Changes to a helical minibinder against ribonuclease H

Target, ribonuclease H from Candidatus Uhrbacteria: MDADQGEIEAFCELYSQVQRTKNADFDKGMRQIRKSYKSMIKHVRIYTDGGARGNPGPAGSGAVIKFLHEDGTEGEILAALHAYVGETTNNQAEYQAIVMGLTRAKELEVEHVELYMDSELAAKQLKGEYRVKNPELAKRFLEVRNLMCAFKHVRIQHIPRERNKEADALVNAAIDEHLRLS

Starting binder, 72 residues: LRKKFKRIKRKMIKNIPRLDALDEIDDELKKSGGNSKKLIKKVQKKIKKTKNKIYKLLDQRFEVYKKIKASQ

Backbone model:
């Protein structure tokens, strides 16, 4: 039985369970659906970006989490996150974006993460090819390494900046929103 | 039919985090105390609407399931 046919056969049981539960307790039926559909999110790709206006300067972090199909093709955006991260360096903002993205992926209970970034330095540091010598950055590095332990596999990949436009837009949105409110 | 079955699943997956975000907002507003009563009702109305949408998508997926089984 192929994977598609197996999902079709399993769906009837899920639907029956939800209908029985929904009749007795509307919110319990919803919790069953949430649990079932969250368990289907096993593989994600996370695009991360961070940047400051000035170095140091007003800084933002952005992350986009996309569902990954079993054949490796991208699916739906599951989360689009941004945060103003204060006045800091580009490198700090990059690492904070990775922390934010991995934290949300942990909440989604995924097993496999493809972590994409346009920072070659961050990618090499996380792969163990370069040392993190700055003590303040080392704290963020260790935080990322600890978060990575929550997953079965994390694949780190450096990508060209032109492939990271969605995350970059979130960085700018975070900074612009903060400056407008200030 | 099978493509539609998968498409509805993807819509379900998209709406689950939306509901989670609304629940988080509801929780935060309740911690803020009574001055947010009108906003709490507005958020709770959106939560109910999103839950109904999720149930409707599940029912739609079941209709597609029945058509797939009938074609087998």
């Amino acid at each position: 039985m192929d994977a598609d046919q197996g999902e079709i056969e399993a769906f009837c049981e899920l639907y029956s369970q939800v209908q029985r539960t929904k009749n007795a307790d509307f919110d319990k039926g919803m919790r069953q659906i949430r649990k079932s559909y969250k368990s289907m999110i096993k593989h994600v790709r996370i695009y991360t970006d961070g940047g400051a206006r000035g170095n140091p300067g007003p800084a933002g972090s952005g992350a986009v989490i996309k569902f990954l199909h079993e054949d490796g093709t991208e699916g739906e955006i599951l989360a689009a996150l941004h945060a103003y991260v204060g006045e800091t360096t580009n490198n700090q903002a990059e690492y904070q974006a990775i922390v934010m993205g991995l934290t949300r992926a942990k909440e989604l209970e995924v097993e496999h993460v493809e972590l994409y970034m346009d920072s070659e330095l961050a990618a090499k540091q996380l792969k163990g090819e370069y040392r993190v010598k700055n003590p303040e950055l080392a704290k963020r590095f260790l935080e990322v390494r600890n978060l990575m332990c929550a997953f079965k596999h994390v694949r780190i990949q450096h990508i060209p900046r032109e492939r990271n436009k969605e995350a970059d837009a979130l960085v700018n949105a975070a900074i612009d929103e903060h400056l407008r409110l200030s | 039919l099978r493509k539609k079955f998968k498409r509805i699943k993807r819509k379900m997956i998209k709406n689950i985090p939306r509901l989670d975000a609304l629940d988080e907002i509801d929780d935060e507003l309740k911690k803020s105390g009574g001055n947010s009563k009108k906003l709490i009702k507005k958020v709770q109305k959106k939560i109910k609407k999103t839950k109904n949408k999720i149930y409707k998508l599940l029912d739609q997926r079941f209709e597609v399931y029945k058509k797939i089984k009938a074609s087998q």

The binder's two helices lay across a mostly helical site. Target I8, F11, Y15, V18, F26, M30, I33 and Y37 formed a hydrophobic surface, bordered by acidic D4, E7 and D27 and basic R34 and K38. All structures and binding outcomes here were computed, and none was measured. Each trial began from the incumbent, the best design up to that point.

Trial 1. The changes were R2H, D20E and I68V. Binder R2 had hydrogen-bonded to target Q5, R2 and I68 had touched target I8, and D20 had paired with target R34 and K38. Predicted binding versus the incumbent: weaker. H2 and V68 only grazed the target, and E20 kept just the R34 salt bridge. Any of these losses could have contributed.

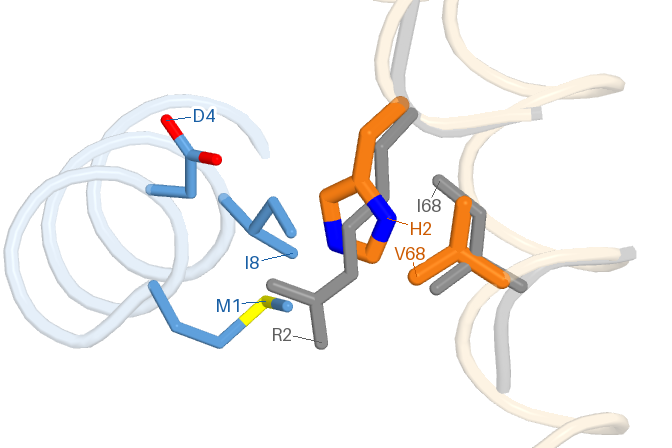
R2H and I68V near target M1, D4 and I8, with the old binder laid onto the new pose (old side chains gray, new ones orange, target residues blue). These views use one predicted model apiece and draw its polar contacts as dashes; the text follows the consensus of the predictions, so the two can differ.

Trial 2. R7K, I40E and R61G came together. Binder R7 and I40 had no lasting contacts, while R61 had met target E7, F11 and Y37. On a quick computational pass, the set seemed to hurt binding. No reliable pose emerged. Glycine removes the side chain and tends to loosen helices, making R61G a plausible but unproven cause.

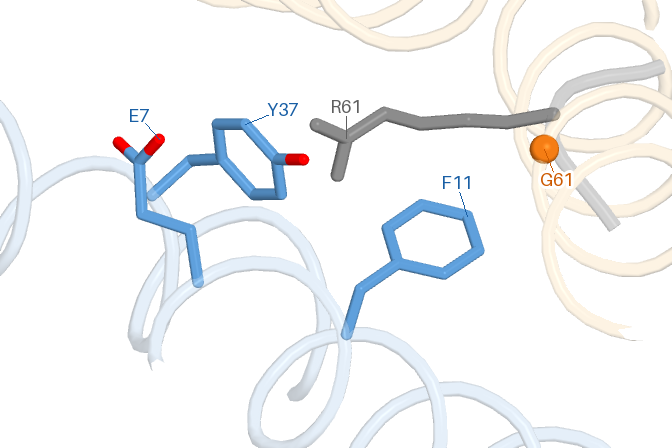
R61G with target E7, F11 and Y37.

Trial 3. M12L, I54F and K69V replaced residues that had contacted target Y37, M30 and I33, and E9, respectively. The substitutions greatly reduced predicted affinity. The binder could not be placed with confidence. Phenylalanine may have crowded target M30 and I33, though its effect was not isolated.

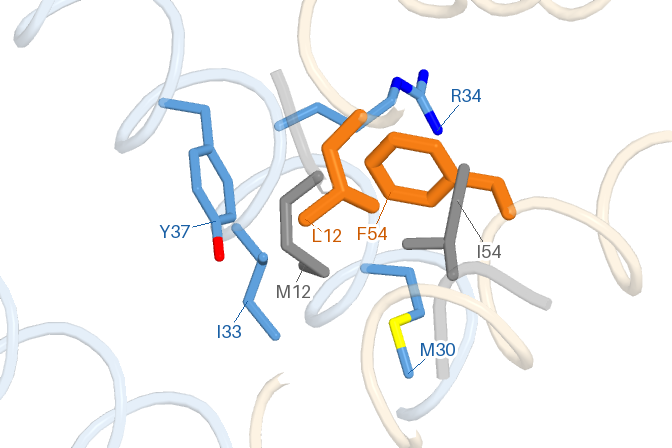
I54F and M12L with target M30, I33, R34 and Y37.

Trial 4. I16V, P17A and I25K all fell in helix 1. Binder I16 had rested on target R34, P17 had grazed target L78, and I25 had no steady partner. Predicted binding versus the incumbent: stronger, so all three were carried forward. V16 touched target R34 and K38, A17 met target L78, and K25 stayed free. Removing a proline may have regularized the helix, but the credit could not be divided.

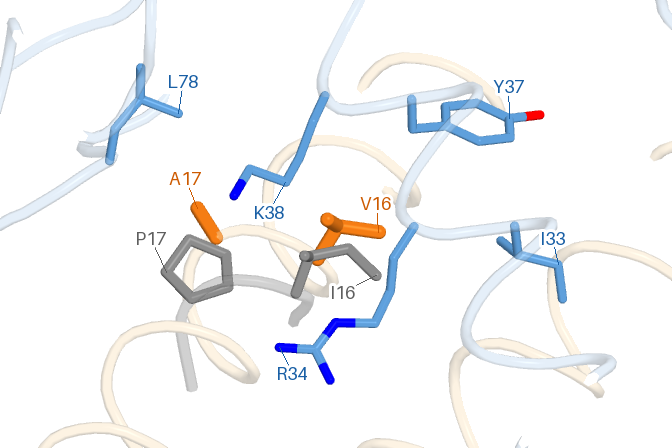
I16V and P17A with target I33, R34, Y37, K38 and L78.

Trial 5. K53L changed a helix 2 residue with no persistent target contact. It seemed binding-neutral in the model and was not kept. Leucine found no partner either, which probably explained the result.

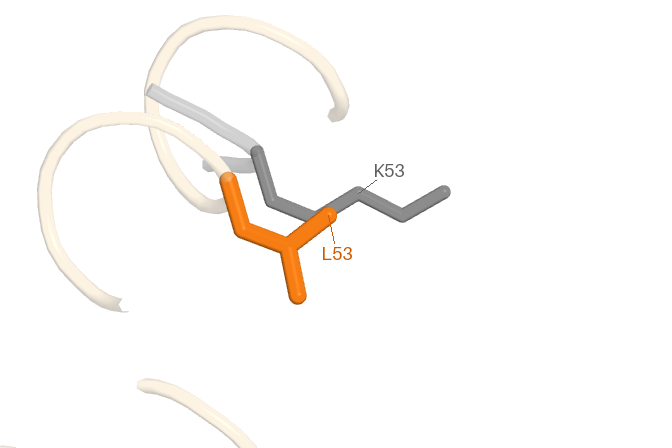
K53L, with no target residue near enough to draw.

Trial 6. The changes were F5S, L19H and F62Y. Binder F5 had covered target I8 and F11, L19 had touched target M30 and R34, and F62 had met target F11 and Y15. The substitutions sharply reduced predicted affinity. S5 lost its partners and H19 lost target M30, although Y62 added target C12. Nearby binder R2, K6 and K9 also lost contacts. Putting polar groups over hydrophobic surface was the likely cost.

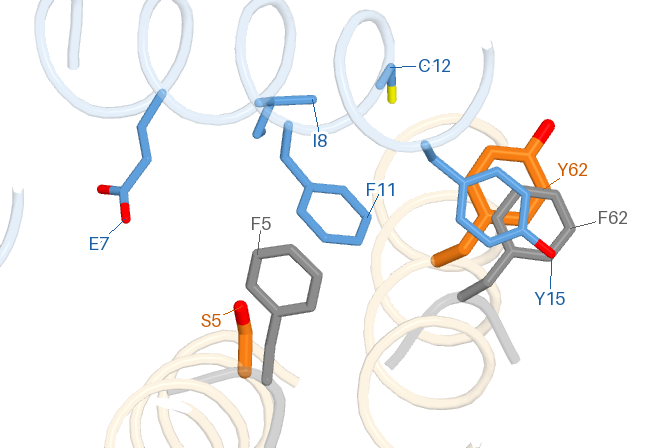
F62Y and F5S with target E7, I8, F11, C12 and Y15.

Trial 7. K9Q, D23L and L58Q came together. Binder K9 and D23 had formed salt bridges with target E7 and R34, respectively, and L58 had nestled among target F11, Y15, V18 and I33. Predicted binding versus the incumbent: far weaker. There was no dependable pose to inspect. Burying a polar amide at position 58, or removing an acid beside target R34, could have been responsible.

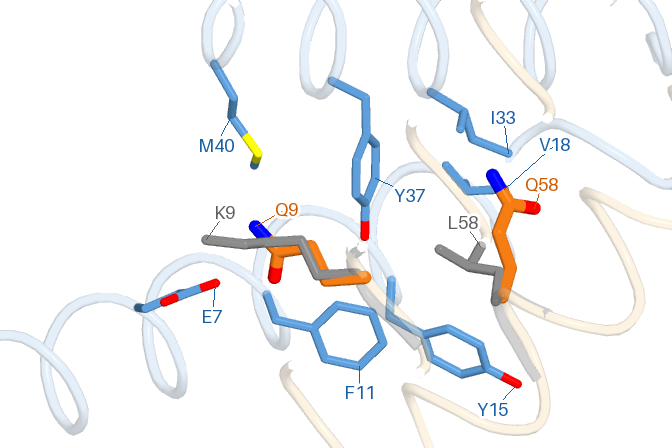
L58Q and K9Q laid onto the earlier design's pose, with target E7, F11, Y15, V18, I33, Y37 and M40.

Trial 8. K48L replaced a helix 2 lysine that had no steady partner. A quick pass predicted little difference in binding, and the incumbent stayed. L48 merely brushed target F26, probably burying too little surface to matter.

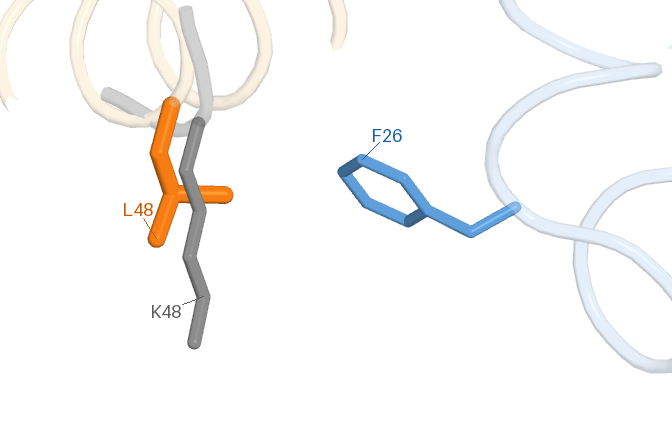
K48L with target F26.

Trial 9. K9Q was paired with A21R. Binder K9 had touched target E7 and M40, while A21 had no lasting contact. The substitutions enhanced predicted affinity, and both were carried forward. Q9 lay against target Y37 and M40, and R21 reached target loop residue I77. Target E7 now paired with binder K6 instead of K9 and R61, and binder E24 no longer sat close to the like charge of target E107. Wider contact and less repulsion may both have helped. The result also cast suspicion on D23L or L58Q in trial 7.

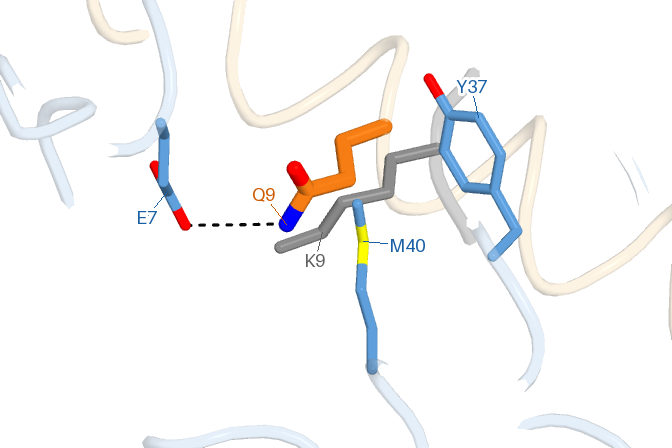
K9Q with target E7, Y37 and M40.

Trial 10. I54V and Y55I altered neighbors in helix 2. Both had touched target M30 and I33. Y55 had also met target V18, K22, F26 and G29 and hydrogen-bonded to the F26 and M30 backbone. Predicted binding versus the incumbent: about equivalent, so neither was kept. V54 held its partners, while I55 retained only target K22, F26 and M30, without the hydrogen bonds. The contacts did not explain why this cost so little.

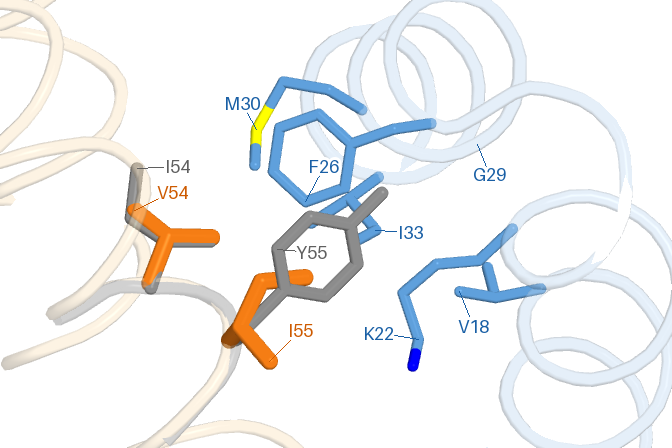
Y55I and I54V with target V18, K22, F26, G29, M30 and I33.

Trial 11. The changes were A17M, K48L and R61Q. In the incumbent, A17 had touched target E76, K48 had been free, and R61 had contacted target F11 and Y37. The set seemed binding-neutral by computation and was dropped. M17 reached target I41, L78 and L108, and L48 stayed free. Q61 preserved the F11 packing and Y37 hydrogen bond, suggesting that this position did not need a charge.

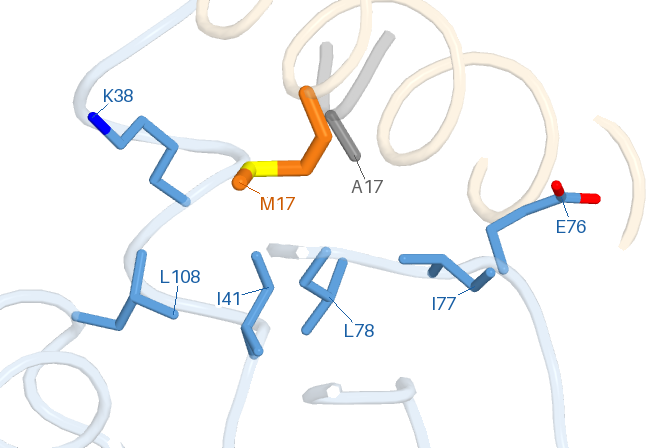
A17M with target K38, I41, E76, I77, L78 and L108.

Trial 12. K14A shortened a helix 1 residue that had rested against target E76. The substitution enhanced predicted affinity and was carried forward. A14 still touched E76 and nothing else shifted, so the contacts offered no explanation. Alanine's preference for helices, or less repulsion along a lysine-rich stretch, might have helped.

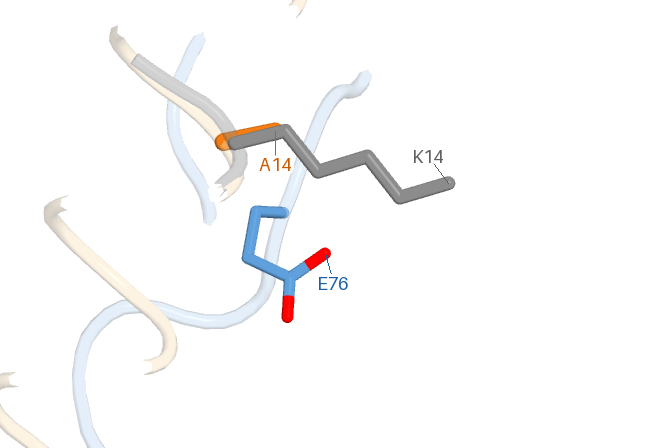
K14A with target E76.

Trial 13. F5N came with R18A. Binder F5 had covered target I8 and F11, while R18 had no steady partner. Predicted binding versus the incumbent: weaker. Neither new residue held a contact, and binder R2, K6 and I13 lost their links to target Q5, E7 and M40, respectively. As in trial 6, a small polar residue at position 5 probably loosened this end of the helix.

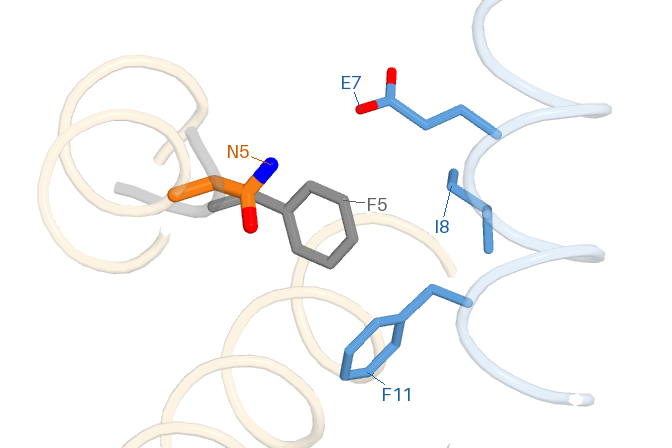
F5N with target E7, I8 and F11.

Trial 14. A17M was paired with N35G. Binder A17 had touched target E76, and N35, in the binder's loop, had no lasting contact. In the model, the pair seemed to hurt binding. M17 met target I41 and L78, G35 stayed free, and binder I13 lost target M40. Since A17M had been tolerated in trial 11, extra loop flexibility was a possible cause, though the surrounding sequence differed.

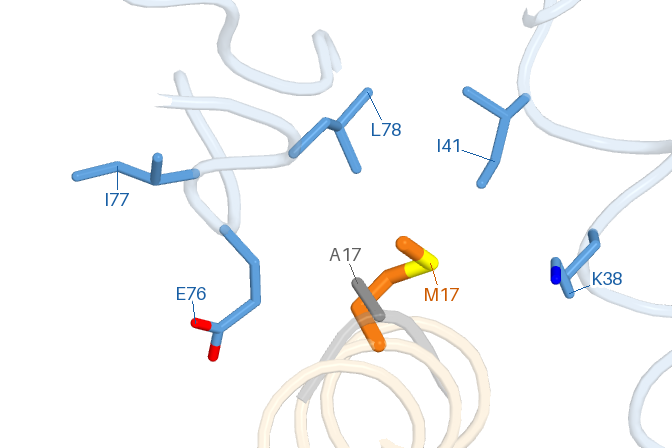
A17M with target K38, I41, E76, I77 and L78.

Trial 15. R2H, M12L and R21L replaced residues that had contacted target Q5, Y37, and I77 and L78, respectively. The substitutions reduced predicted affinity. H2 lost the hydrogen bond, L12 kept target Y37, and L21 added target A79. Binder K6 and Q9 lost target E70 and M40. R2H and M12L had each appeared in an earlier losing set, which made both suspect, but neither was tested alone.

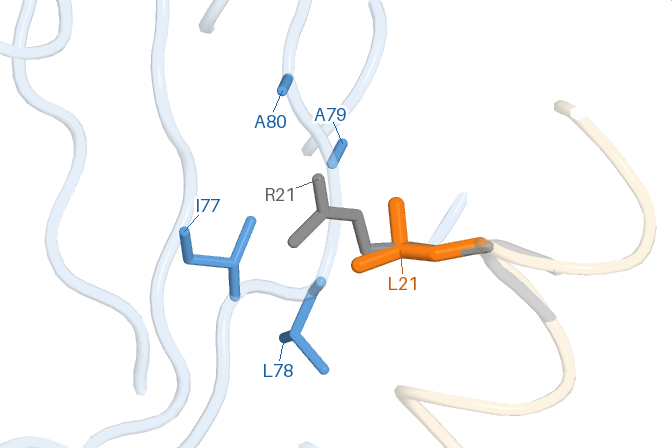
R21L with target I77, L78, A79 and A80.

The best design was the incumbent from trial 12. It carried K9Q, K14A, I16V, P17A, A21R and I25K and was predicted to bind far better than the start.

Final binder: LRKKFKRIQRKMIANVARLDRLDEKDDELKKSGGNSKKLIKKVQKKIKKTKNKIYKLLDQRFEVYKKIKASQ

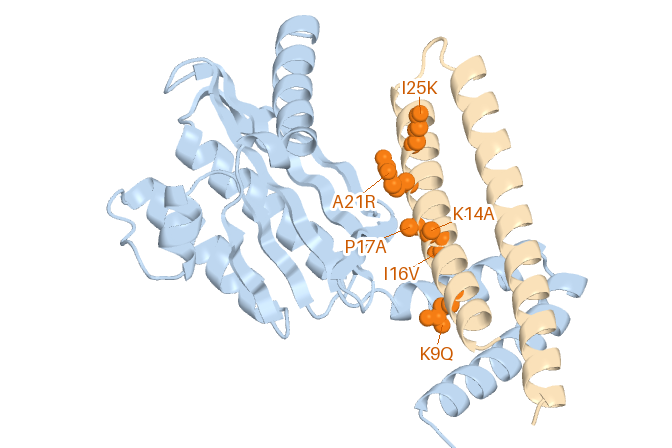
The final complex, with the target pale blue, the binder pale orange and side chains that differ from the start as orange spheres.

The predictions favored hydrophobic cover over the target's helices: binder F5, F62 and Y65 around target F11, L58 among target F11, Y15, V18 and I33, and L19, I54 and Y55 on target M30. Smaller aliphatic residues were tolerated at 54 and 55. Around this core, the favored design had acidic D20 and D23 facing target R34, R2 bonded to target Q5, and a side chain at 61 able to hydrogen-bond to target Y37. Along helix 1, the predictions preferred alanine at 14, the only gain traced to a single change, along with V16, A17 and K25 as a set and Q9 and R21 as a pair.

They disfavored sets that put polar residues at binder positions 5, 19 or 58, glycine at 35 or 61, phenylalanine at 54, histidine at 2 or leucine at 12 or 23, though none of these was isolated. Leucine at 48 or 53, outside the main contact surface, brought no predicted benefit.